# Tuning an antibody Fv against a Bacillus group-specific protein

The target is the group-specific protein from Bacillus: MTFEDNRKLGIQQGCIVITDQSQYLVVKKNENYSLLSIATAECINFEVSLEHLEEMVQVDLKEKIQDIIPPENIKIVAQNRI

The starting Fv, with heavy (HC) and light (LC) chains each numbered sequentially: VH: EVQLVESGGGLVQPGRSLRLSCAASGFTLDKYRSNWVRQAPGKGLEWVSGITGDGSSTSYADSVQGRFTISRDNGKNSLYLQMNSLRAEDTALYFCAKKVKPGGSFFDLDVWGQGTMVTVSS VL: QSELTQPRSVSGSPGQSVTISCTGSSSDTGRLFAVHWYQQHPGKAPKLLISGDDERPSGVPDRFSGSKSGNTASLTISGLQAEDEADYYCQSVDVRKLRLVFGTGTDVTVL

All structures and outcomes here are computed predictions, untested by experiment.

## Trial 1: HC F107M / LC D53G

Problem: What is the predicted effect of HC F107M / LC D53G on binding?

Solution: Negative. Originally, HC Phe107 rests against target Phe46 and Met56, and LC Asp53 against target Lys62. The variant cannot be placed reliably, so contacts cannot explain the drop.

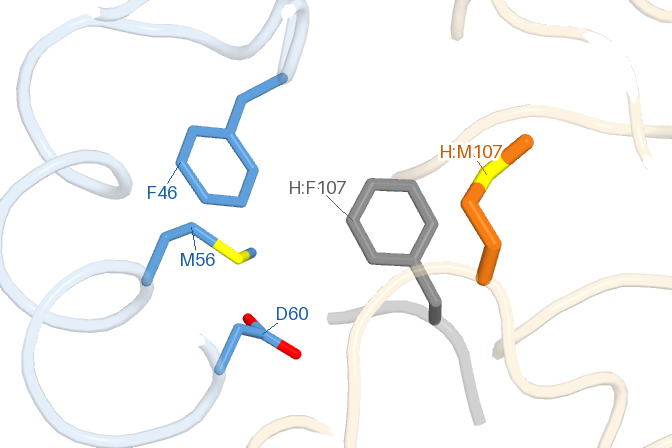
HC F107M near target Phe46, Met56 and Asp60, with the old side chain gray, the new one orange and target residues blue. Dashes in these pictures mark polar contacts in a single prediction; only those that persist from model to model count as bonds in the text.

## Trial 2: HC F106L

Problem: Does HC F106L enhance predicted binding?

Solution: No, it is essentially unaltered, so the starting design stays. Leucine keeps phenylalanine's contacts with target His52, Met56 and Asp60 and adds Val48. LC Val95 reaches target Phe46, but HC Phe107 loses target Met56, possibly cancelling the gains.

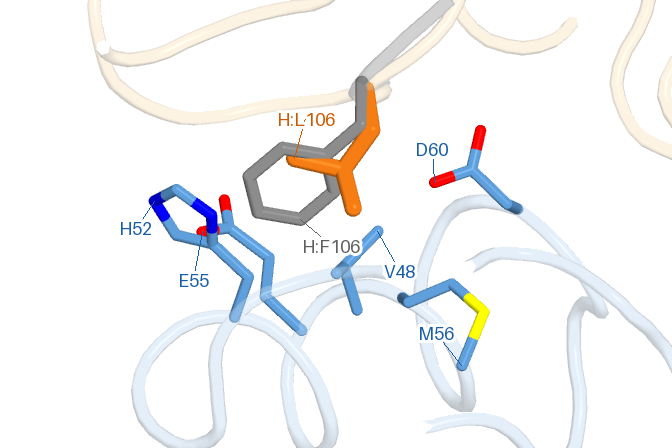
HC F106L near target Val48, His52 and Met56.

## Trial 3: HC F107Y / LC D54E

Problem: Would HC F107Y / LC D54E be expected to raise or lower binding?

Solution: Lower it, most likely. Tyrosine keeps the ring's contacts and hydrogen-bonds to target Phe46's backbone, while LC Glu54 finds no lasting partner. However, HC Tyr32 leaves target His52, and HC Asp54 loses its hydrogen bond to target Asn32. Neither mutation can be blamed alone, and both are dropped.

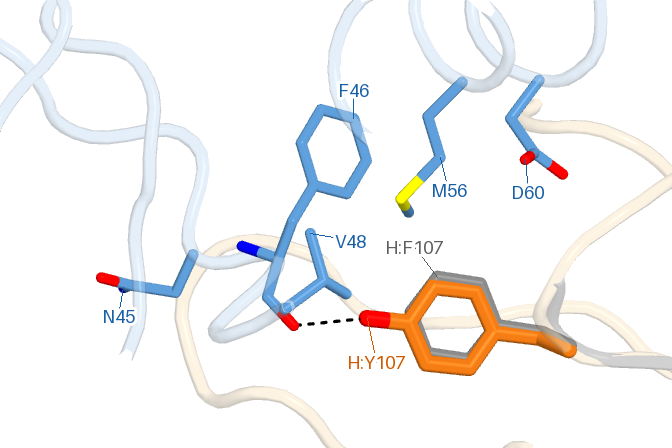
HC F107Y near target Phe46 and Met56.

## Trial 4: LC L98A

Problem: Is LC L98A predicted to bind more weakly than the incumbent, or more strongly?

Solution: More strongly, and it becomes the incumbent. Leucine lies against target Phe46 and Glu47, whereas alanine meets Asn45. HC Phe107, LC Val93 and LC Arg96 gain contacts with target Asp60, Phe46 and Glu42, respectively, although HC Phe106 loses target Met56. A simple methyl group may let its neighbours settle closer.

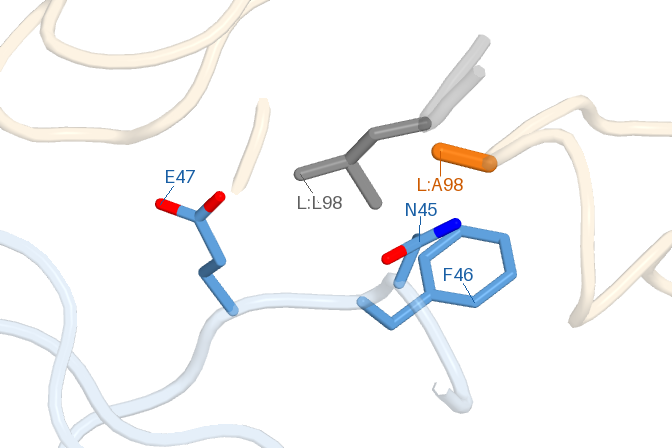
LC L98A near target Asn45, Phe46 and Glu47.

## Trial 5: HC D54N/S56A

Problem: What effect does HC D54N/S56A have on modelled binding?

Solution: Positive, and both mutations carry forward. HC position 54 trades its hydrogen bond to target Asn32 for one to Asn30's backbone. Alanine, like serine, sits against target Asn30. Removing a negative charge near target Glu31 may help, but neither mutation is tested alone. The gain comes despite LC Asp28 approaching the like-charged target Glu42.

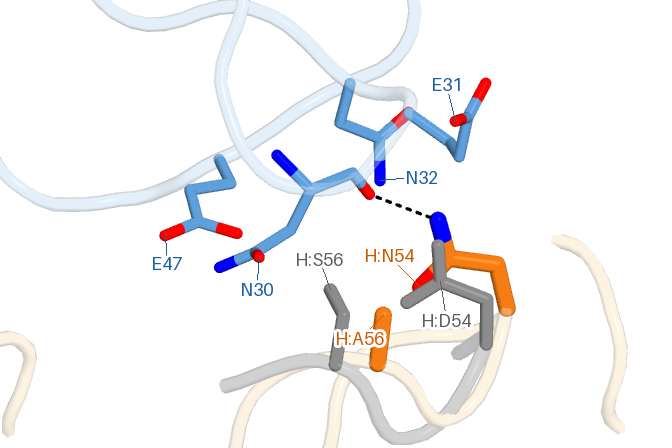
HC D54N/S56A near target Asn30, Glu31 and Asn32.

## Trial 6: HC F106L

Problem: On this incumbent, does HC F106L enhance predicted binding?

Solution: Yes, and it is kept. Phenylalanine now touches target Val48 and His52 but misses Met56. Leucine reaches all of them and preserves the backbone hydrogen bond to target Asp60. Recovering Met56 may explain why a mutation that is neutral in trial 2 helps here.

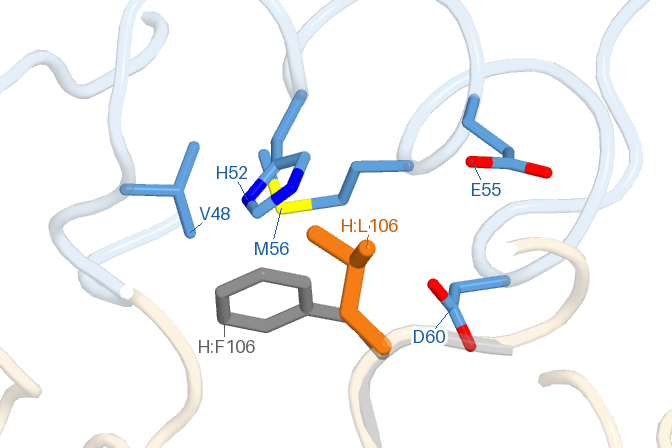
HC F106L near target Val48, His52, Met56 and Asp60.

## Trial 7: HC N54K

Problem: Should we expect HC N54K to raise or lower binding?

Solution: Neither, so asparagine stays. Lysine gives up the hydrogen bond to target Asn30 without a stable replacement, and HC Lys31 loses its salt bridge to target Glu51. Both links appear dispensable here.

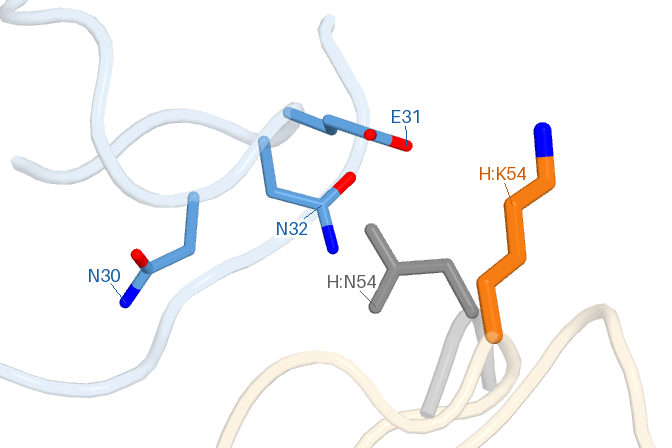
HC N54K near target Asn30, Glu31 and Asn32.

## Trial 8: LC R96K

Problem: Is predicted binding weaker or stronger with LC R96K?

Solution: Roughly equal, so arginine stays. Lysine loses arginine's packing against target Glu42 and its hydrogen bond to Cys43's backbone. It keeps the salt bridge to target Glu42 and its own backbone bond to Asn45.

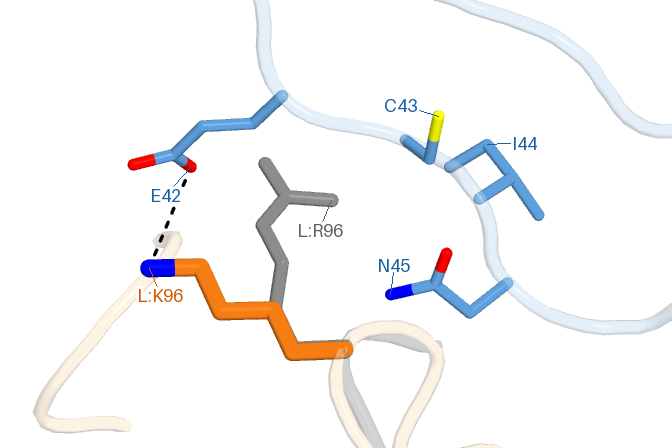
LC R96K near target Glu42, Cys43 and Asn45.

## Trial 9: HC N54Q

Problem: What is the computed effect of HC N54Q on binding?

Solution: Neutral, and the incumbent stands. The longer glutamine loses the hydrogen bond to target Asn30 and only grazes Glu31 and Asn32, again suggesting that this bond contributes little.

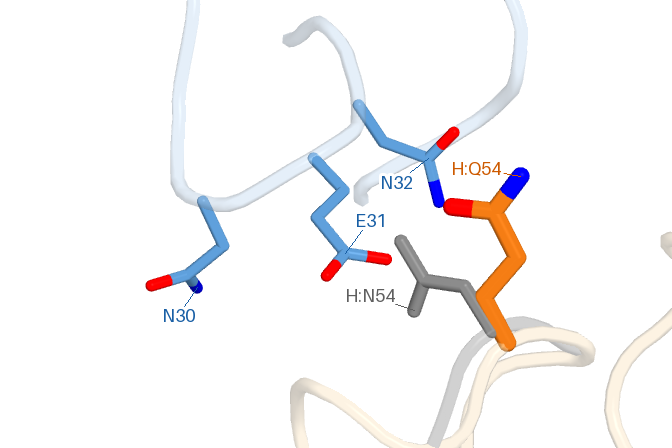
HC N54Q near target Asn30, Glu31 and Asn32.

## Trial 10: HC R33F/A56R

Problem: Does HC R33F/A56R improve modelled binding?

Solution: No, it is about the same, and neither mutation is kept. HC Phe33 contacts target Phe46, as arginine does. HC Arg56 retains alanine's contact with target Asn30 and extends to Glu31, but forms no salt bridge.

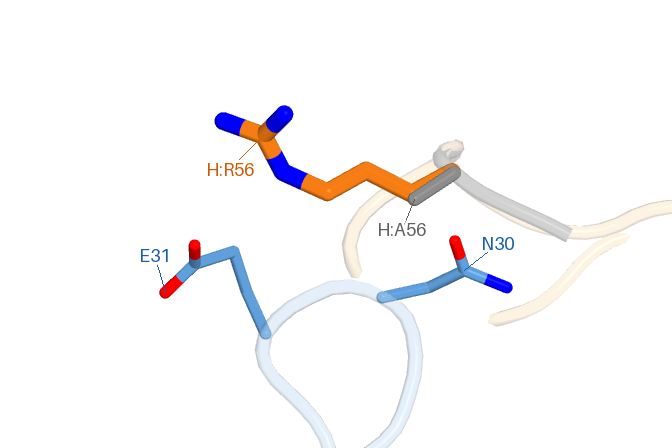
HC A56R near target Asn30 and Glu31.

## Trial 11: LC D53Y

Problem: Would LC D53Y be expected to raise or lower binding?

Solution: Lower it sharply, so aspartate stays. Tyrosine still touches target Lys62 but, being uncharged, cannot keep the salt bridge. LC Gly52's backbone bond to that lysine also goes, as do the links from HC Lys31 and Asn54 to target Glu51 and Asn30. New contacts from HC Ser57 and LC Phe33 do not compensate, suggesting that charge pairing matters here.

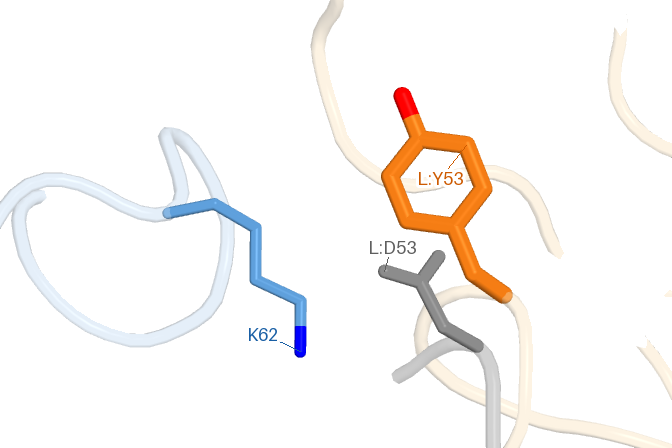
LC D53Y near target Lys62.

## Trial 12: LC R99L

Problem: Does LC R99L make computed binding weaker or stronger?

Solution: Probably neither, and it is set aside. Both side chains merely brush target Phe46, which may be why swapping charged for hydrophobic matters so little.

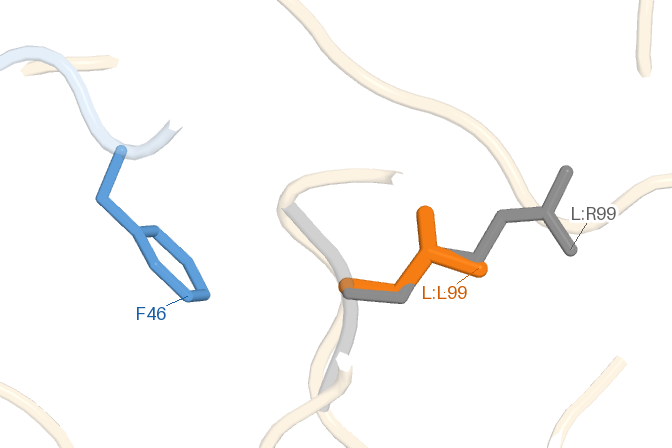
LC R99L near target Phe46.

## Trial 13: HC S57N / LC A98S

Problem: What is the predicted effect of HC S57N / LC A98S on binding?

Solution: Strongly negative, so the incumbent stays. HC Asn57 still touches target Glu47 but hydrogen-bonds to Asn32 instead. LC Ser98 bonds to target Asn45's backbone and loses alanine's contact with Phe46. Nearby hydrogen bonds rearrange, and HC Lys31 loses its salt bridge. The new polar contacts seem poor substitutes, though either mutation could be responsible.

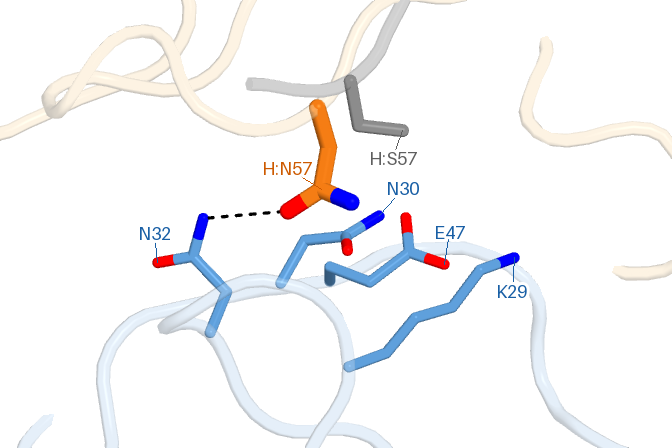
HC S57N near target Asn32 and Glu47.

## Trial 14: HC T52N

Problem: Does HC T52N strengthen predicted binding?

Solution: No, it is unaltered, and threonine stays. Threonine only skims target Asn32 and Glu47, while asparagine hydrogen-bonds to Glu47's backbone. Losing the salt bridge between HC Lys31 and target Glu51 may offset that gain.

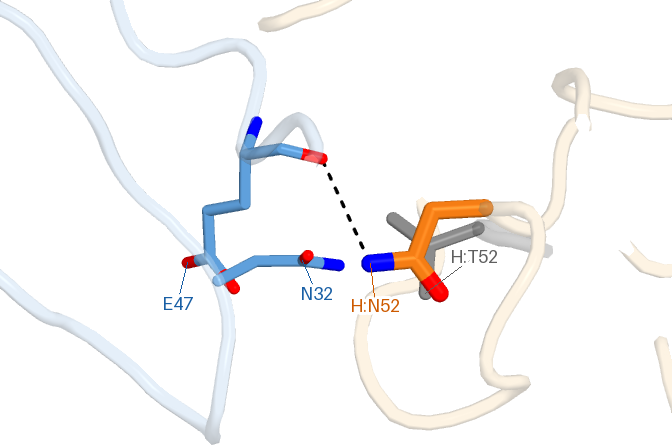
HC T52N near target Asn32 and Glu47.

## Trial 15: LC A98P

Problem: Is LC A98P expected to raise or lower binding?

Solution: Lower it, so alanine stays. Proline keeps the contacts with target Asn45 and Phe46. Elsewhere, HC Lys31 loses its salt bridge, HC Ala56 leaves target Asn30, and HC Asn54 switches to target Glu31's backbone. Proline's rigid ring may shift how the whole Fv sits.

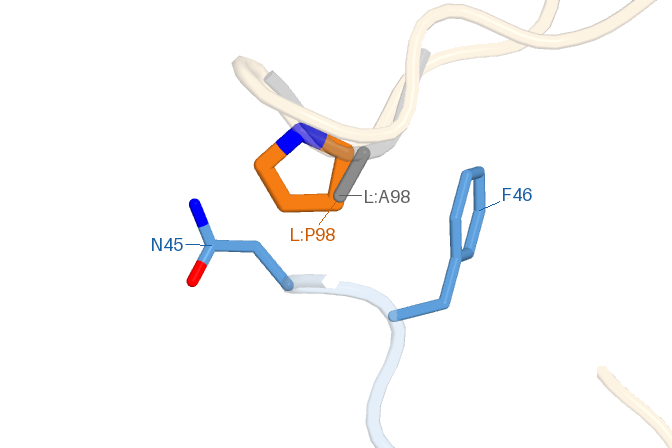
LC A98P near target Asn45 and Phe46.

## Trial 16: LC R96L

Problem: Is modelled binding weaker or stronger with LC R96L?

Solution: Roughly equal, so the incumbent stands. Leucine loses the salt bridge to target Glu42 and the bond to Cys43, but still touches Glu42 and bonds through its backbone to Asn45. Positive charge appears optional here.

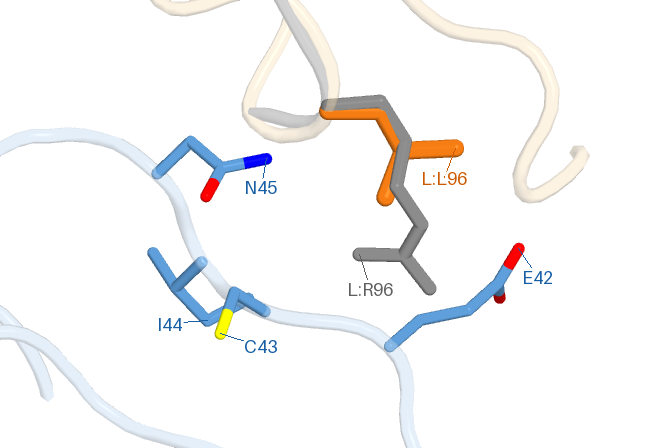
LC R96L near target Glu42, Cys43 and Asn45.

## What this target wants

The best design combines HC D54N/S56A/F106L with LC L98A. It has a confidently modelled interface and is predicted to bind far better than the start.

Its sequence: VH: EVQLVESGGGLVQPGRSLRLSCAASGFTLDKYRSNWVRQAPGKGLEWVSGITGNGASTSYADSVQGRFTISRDNGKNSLYLQMNSLRAEDTALYFCAKKVKPGGSLFDLDVWGQGTMVTVSS VL: QSELTQPRSVSGSPGQSVTISCTGSSSDTGRLFAVHWYQQHPGKAPKLLISGDDERPSGVPDRFSGSKSGNTASLTISGLQAEDEADYYCQSVDVRKARLVFGTGTDVTVL

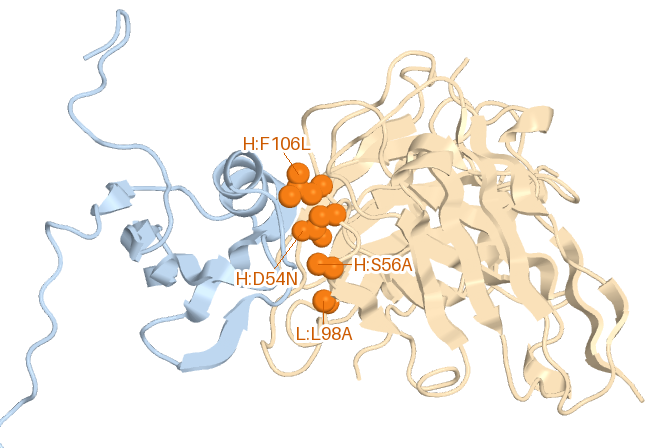
The final complex, with the target pale blue, the binder pale orange and mutated side chains as orange spheres.

The predictions favor a hydrophobic centre: leucine at HC 106 against target Val48, His52 and Met56, phenylalanine at HC 107 against target Phe46 and Met56, and a small alanine at LC 98 beside target Asn45 and Phe46.

Around it, they favor aspartate at LC 53 opposite target Lys62 and, less certainly, serine at HC 57 for target Glu47 and a non-acidic residue at HC 54. Backbone hydrogen bonds to target Asn45 and Asp60 frame the site, while HC 52, LC 96 and LC 99 tolerate the substitutions tried.

They disfavor tyrosine at LC 53 and leucine or proline at LC 98. Replacing HC Phe107 or HC Ser57, or putting serine at LC 98, also looks risky, though that evidence comes only from paired mutations. An extra hydrogen bond does not by itself mean better predicted binding, so check what each mutation costs elsewhere.